# A minibinder against the C-terminal surface of an archaeal phosphatase-domain protein

The binder covered the target's last helix, the short tail beyond it and part of a neighbouring helix, a surface of hydrophobic side chains mixed with charged ones. The target was an archaeal tyrosine specific protein phosphatases domain-containing protein.

Target sequence: MSRRRTGWESIILITSKSWRISKLDFTEIIPERLWIGAAPSKDDLVELKRKLGSGLVVMDLTGSNVEKSLCRELGVVYDERTPLVPESGQAIPISRLKIVSAVIGDNVDSGKKVVLHCLKGRGRSPTCAAAYLMQSGMSAADAKNTITSKRQVWAGADENYAGLLNDFGKIMEMTRSIF

Starting binder sequence: MSEEELEEFLEDLREGKLSFEEIKRFTRKHFKDKEEARKFAKKLIDIIIAAGEPTYKKLLERSR

Co-folded model of the target and the binder:
Amino acid sequence: MSRRRTGWESIILITSKSWRISKLDFTEIIPERLWIGAAPSKDDLVELKRKLGSGLVVMDLTGSNVEKSLCRELGVVYDERTPLVPESGQAIPISRLKIVSAVIGDNVDSGKKVVLHCLKGRGRSPTCAAAYLMQSGMSAADAKNTITSKRQVWAGADENYAGLLNDFGKIMEMTRSIF
Amino acid sequence: MSEEELEEFLEDLREGKLSFEEIKRFTRKHFKDKEEARKFAKKLIDIIIAAGEPTYKKLLERSR
């Protein structure tokens, strides 16, 4: 019954294609440069490409590579250099945070729009985004507040990431405090 | 600075025997230029991180 379509409804459907995938679980951390979120569906990847354009880079932290062939089909750049597997904040060495932060920086510095994701967007991807902010000069407190002001993260099983970020931040501050 | 002095400092760093204040003092003693000091400090961070959690935890404890 409600399937009968006028020309006006057809125009709305075409121009509002994104409303069917408007439930993107991604949060902008750095304007026009960095988003964090959950593992994207195919519809999510289509919408991300539409919104962000040819500069989009998907950085997959899961190591599952589930969306790799979808990214290839859609012409979306897929960056798989930085898996954090197995997932556990207690087991993530600080050296891995430094590596992921550097890859984020490489993509951002070359003018890309980085979508950084883990499974649910609540643990690994917020942590790596915060580490990047700290390596770029922010305190651990300010980096964490930047993330938590925009997205609910690091709750429950993911609480231990906060301690890792404090340690990382203090080590990074040594360079800034030399003089 | 002598190579021996540097090697002793780096060994102490890798073993987590230094505080941030001791690292800053050593860096300021041997580098006049702010940018050279920052480059040296960045290399020290790479060494601390490569040494792993036991080392940087000791460093953080000594730097409270």

At the start, binder helix 2 lay over target K170, M174, S177 and I178. Helix 3 ran from the target's tail across to I94, S95 and K98, and helix 4 sat around target D167. All structures and binding outcomes here are computational estimates, and none was measured. Each trial was compared with the parent sequence, meaning the best design at that point.

## 1. I49F

The I49F variant gained predicted affinity. On binder helix 3, isoleucine had rested against target I94, S95 and K98. Phenylalanine kept those contacts and also reached F168, I171 and M172. The larger ring probably filled a hydrophobic hollow between the two target helices. The swap was carried forward.

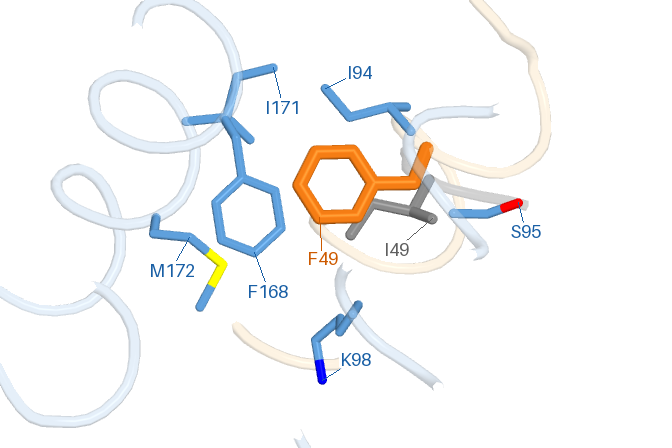
I49F with target I94, S95, K98, F168, I171 and M172, showing the old side chain in gray, the new one in orange and target residues in blue. Throughout, dashed lines are the polar contacts of just the one model drawn; the description keeps to bonds found in a majority of the models.

## 2. I45L

I45L was annotated as affinity-reducing in the prediction. Isoleucine, on binder helix 3, had touched target K98, M172 and T175, whereas leucine no longer met K98. The two residues are the same size, so the different branching was the likely cause. New contacts elsewhere, with target F179 and I171, did not compensate, and I45 stayed.

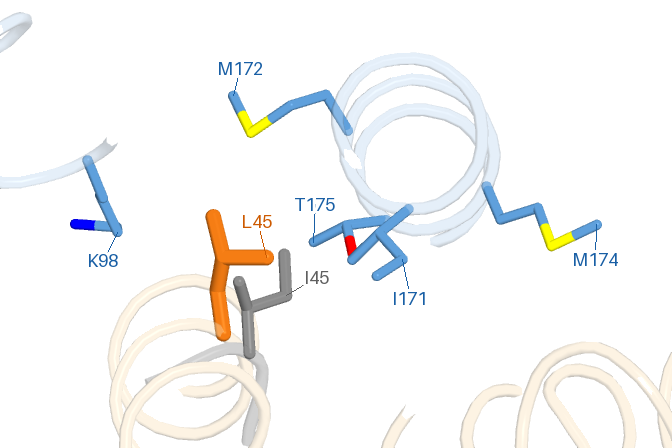
I45L with target K98, I171, M172, M174 and T175.

## 3. T27S

With T27S, binding was predicted to be compromised. Threonine on binder helix 2 had packed against target I178, which serine only grazed. Both carry a hydroxyl, so the loss pointed to threonine's methyl group as the useful part against this nonpolar neighbour. Binder R38 and A41 picked up target F179, but the swap was dropped.

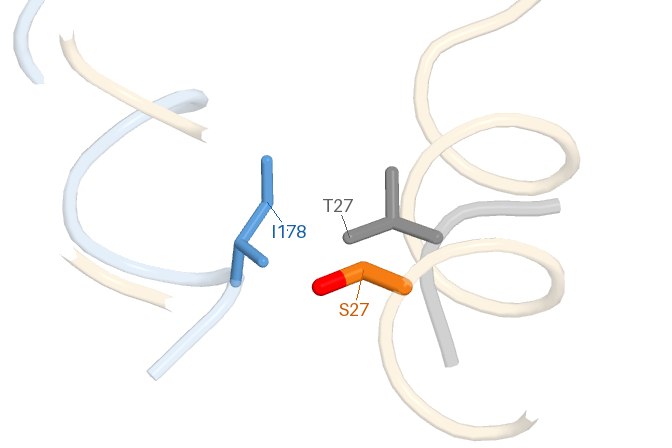
T27S beside target I178.

## 4. A37G

Set against the parent sequence, A37G was about indistinguishable in modelled binding. Alanine on binder helix 3 had leaned on target F179, the terminal residue, and glycine hardly reached it. That small methyl contact apparently contributed little. The parent sequence kept A37.

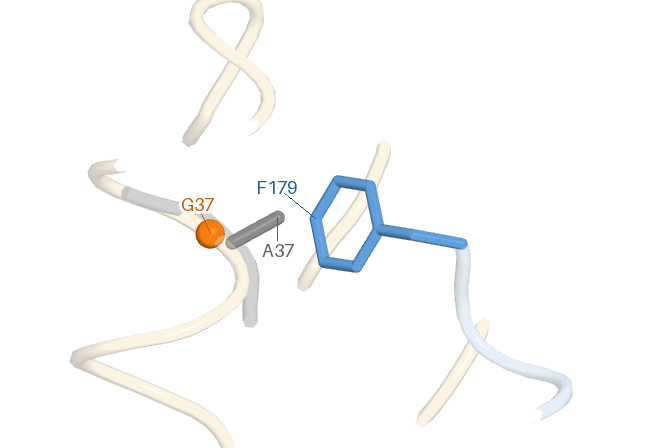
A37G beside target F179.

## 5. F20V

With F20V, the binder was expected to bind far worse. The ring on binder helix 2 had spanned target I171 and M174, while valine reached only M174. Binder I45 also lost target M172, although other residues gained contacts with M174 and F179. Valine was probably too short to cover this part of the target helix, and it was not kept.

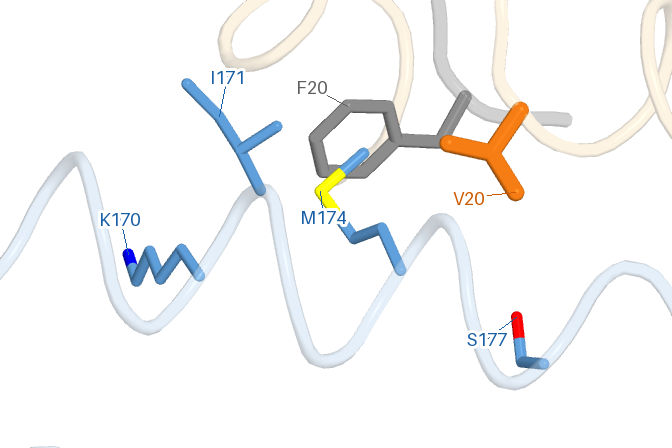
F20V with target K170, I171, M174 and S177.

## 6. E11K+F20I+K39E

The model output for E11K+F20I+K39E was improved binding. Binder I20 held on to target M174 and exchanged I171 for K170. Nearby, binder K24 gained target M174, and binder R28 and A37 gained target I178. Positions 11 on helix 1 and 39 on helix 3 had no lasting contact with the target before or after.

Isoleucine, longer than valine, may have given enough cover while letting helix 2 settle toward the tail. The charge reversals could also have acted indirectly, so no single swap could be credited. All three were carried forward.

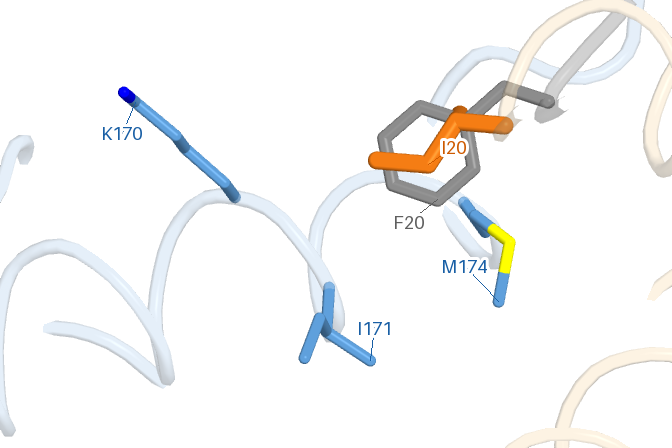
F20I with target K170, I171 and M174.

## 7. D46K

The D46K variant roughly kept its predicted affinity. Aspartate on binder helix 3 had formed a salt bridge with target K98, and lysine found no stable partner on the target. Binder K24 also lost target M174, and binder I45 lost K98. The bridge seemed dispensable, as ion pairs exposed to water often are. With nothing gained, D46 stayed.

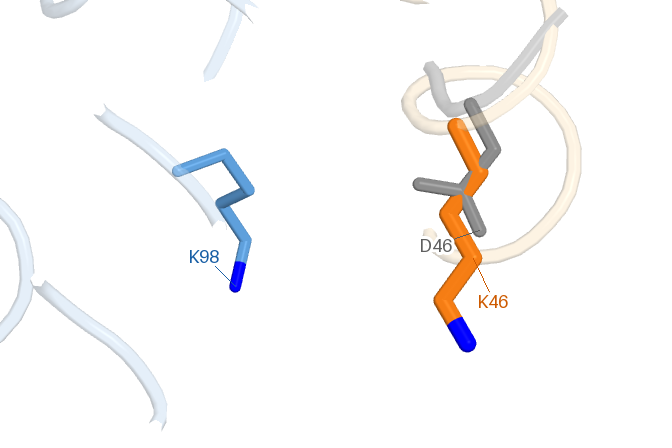
D46K beside target K98.

## 8. L60K

The computed annotation for L60K was strongly affinity-reducing. Leucine on binder helix 4 had lain against target D167, K170 and I171. The variant could not be placed reliably on the target, so its contacts were unknown. A plausible cause was the loss of a compact nonpolar side chain, perhaps worsened by a positive charge near K170. The swap was discarded.

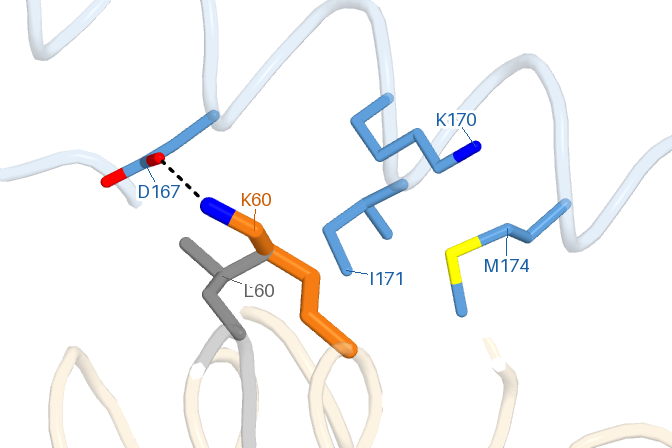
L60K with target D167, K170, I171 and M174.

## 9. F49L

F49L was predicted to compromise binding. Leucine still met target I94, S95, K98 and I171 but fell short of F168 and M172. Binder L60 lost target I171, while binder I48 gained M174. Like the original isoleucine, leucine seemed to lack the reach for this hollow, and F49 was retained.

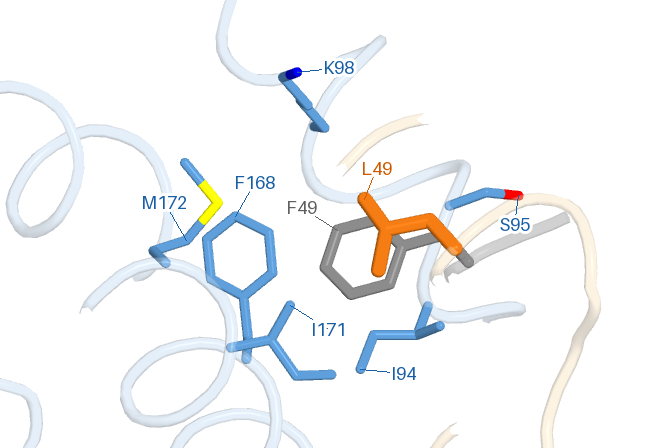
F49L with target I94, S95, K98, F168, I171 and M172.

## 10. I45A

Compared with the parent sequence, I45A was superior in modelled binding. Isoleucine had by then been touching target K98, I171, M172 and M174, whereas alanine only brushed I171, M174 and T175. Binder A41 gained target I178 and binder K42 gained T175. The D46 salt bridge disappeared, as did the contacts of binder A37 with target I178 and binder F49 with S95.

Less direct contact thus came with a better prediction. A small residue may have let helix 3 seat more comfortably than either isoleucine or leucine allowed. The swap joined the parent sequence.

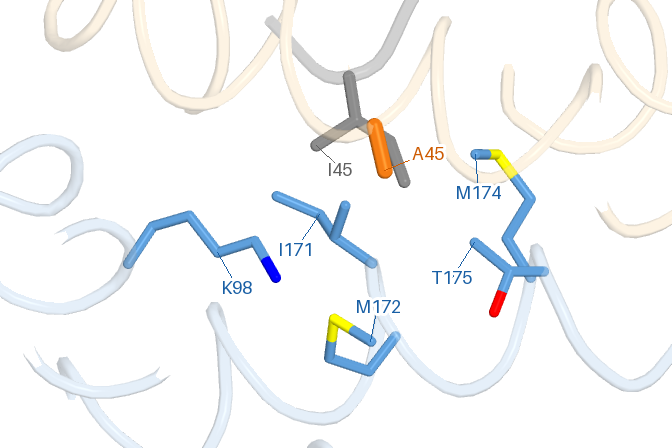
I45A with target K98, I171, M172, M174 and T175.

## 11. F49M

With F49M, the binder was expected to bind worse. Methionine touched all the ring's target partners (I94, K98, F168, I171 and M172) and added S95. The D46 salt bridge returned, and binder I48 gained target M174. The contacts therefore did not explain the loss. Possibly a rigid, flat ring filled the space better than a flexible chain. F49 stayed.

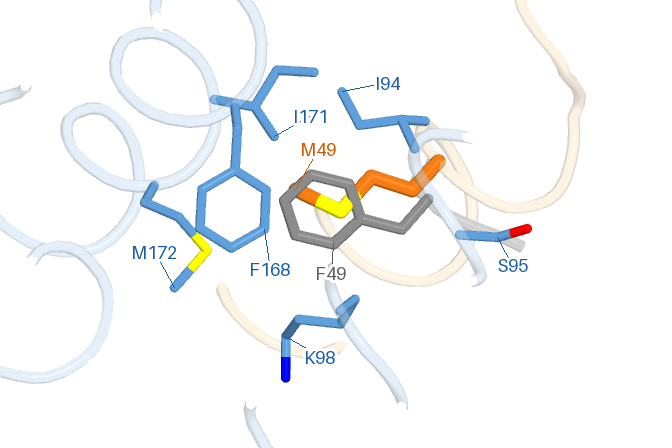
F49M with target I94, S95, K98, F168, I171 and M172.

## 12. F49L

The model returned impaired binding for F49L, this time made alongside A45. Leucine kept target I94, K98, F168 and I171 but missed M172, and the re-formed D46 salt bridge did not make up the difference. The preference for phenylalanine held with either isoleucine or alanine at binder position 45, and the swap was again dropped.

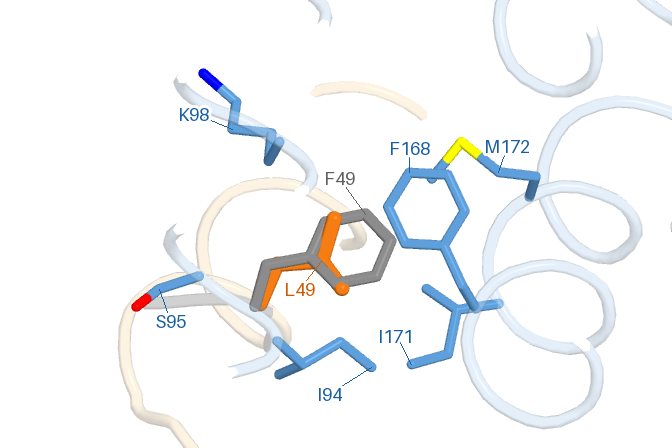
F49L with target I94, S95, K98, F168, I171 and M172.

## 13. K42E

The K42E variant lost predicted affinity. On binder helix 3, glutamate packed against target T175 as lysine had. Binder D46 regained target K98, and binder F49 regained S95, so the contacts offered no clear reason. Lysine's longer hydrocarbon stem or its positive charge may have mattered. K42 was kept.

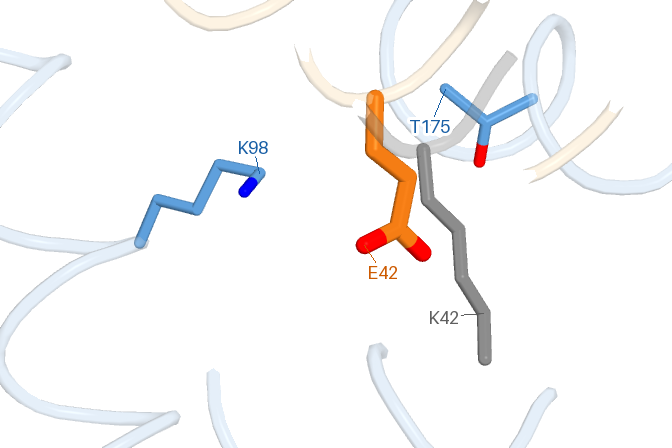
K42E with target K98 and T175.

## 14. K42S

K42S was annotated by the model as affinity-reducing. Serine scarcely reached target T175, although the D46 salt bridge and the contact of binder F49 with target S95 returned. Since a neutral residue also fared worse, glutamate's negative charge was unlikely to be the whole story. Both replacements were shorter than lysine and lacked its positive charge. The parent sequence was unchanged.

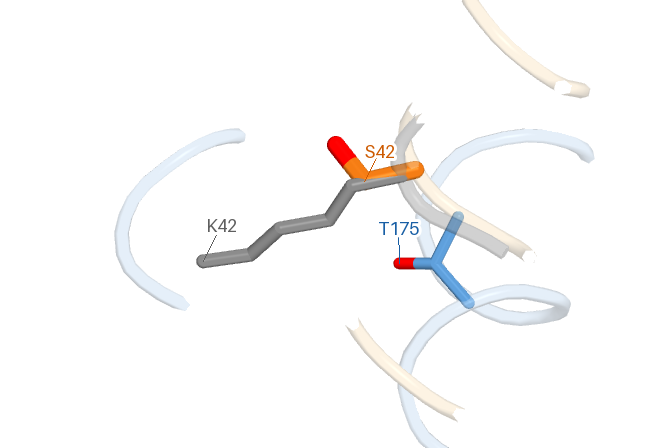
K42S beside target T175.

## 15. L60Y

With L60Y, binding was predicted to be severely compromised. Leucine had packed against target D167 and K170, and tyrosine kept only K170. Together with L60K, this suggested a site suited to a medium-sized nonpolar side chain, with little tolerance for a longer one with a polar tip. L60 stayed.

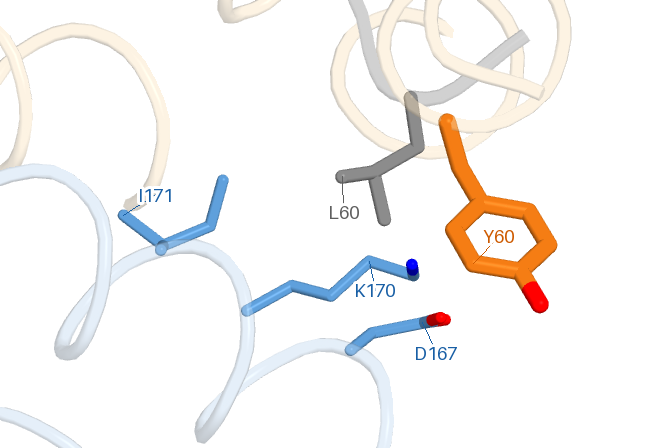
L60Y with target D167, K170 and I171.

## 16. A37R

Against the parent sequence, A37R was far inferior in computed binding. Alanine had sat against target F179, whereas arginine only skimmed I178 and F179. On helix 2, binder K24 lost both target M174 and its hydrogen bond to the S177 backbone, and binder R28 lost its packing against I178. Binder I48 gained target M174.

Since glycine had been tolerated here, arginine's bulk or charge probably displaced the target's tail from helix 2. The swap was rejected.

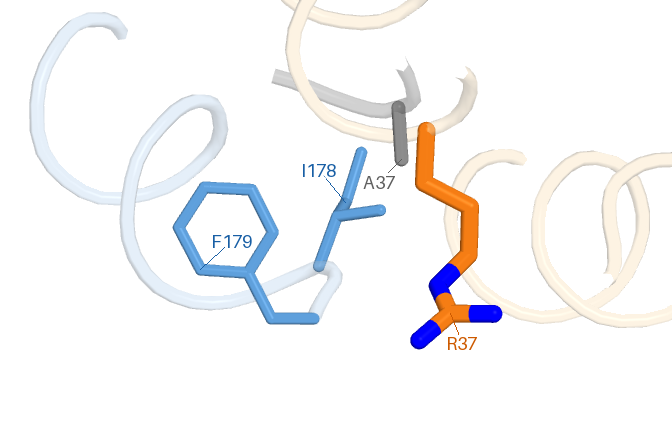
A37R with target I178 and F179.

## The final design

The best design came from trial 10 and carried E11K+F20I+K39E+I45A+I49F. Its predicted binding was far better than that of the starting binder, and its interface was modelled with confidence.

Final binder sequence: MSEEELEEFLKDLREGKLSIEEIKRFTRKHFKDKEEAREFAKKLADIIFAAGEPTYKKLLERSR

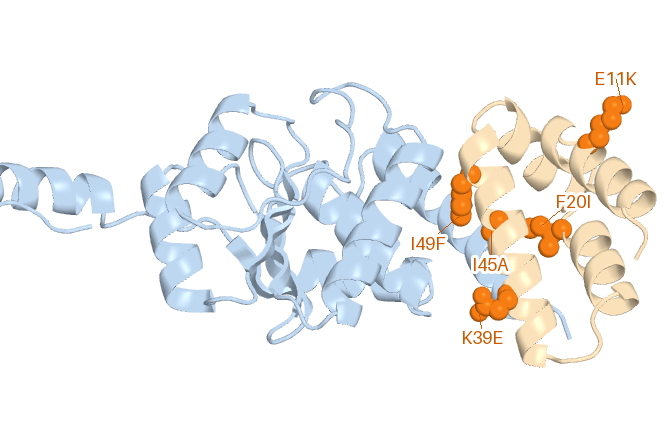
The whole final complex, with the target in pale blue, the binder in pale orange and the side chains that differ from the start as orange spheres.

## What this target wants from a binder

The predictions favored phenylalanine at binder position 49, reaching between target I94 and K98 on one side and F168, I171 and M172 on the other. Isoleucine, leucine and methionine all did less well. On helix 4, they favored leucine at 60 against target D167 and K170. Binder I48, Y56 and the salt bridge from K57 to target D167 also lined this region but were never varied.

Along target M174 and the tail, the predictions favored a hydrophobic residue larger than valine at binder position 20, threonine over serine at 27, and lysine at 42 beside target T175. Binder K24 and R28, also never varied, hydrogen-bonded to the tail's backbone. Small residues suited two places on helix 3: alanine at 45, and alanine or glycine at 37.

The swaps most to avoid were valine at 20, arginine at 37, and lysine or tyrosine at 60, while the salt bridge to target K98 appeared optional. Overall, the predictions favored side chains shaped to each site, and extra contacts alone did not make a better design.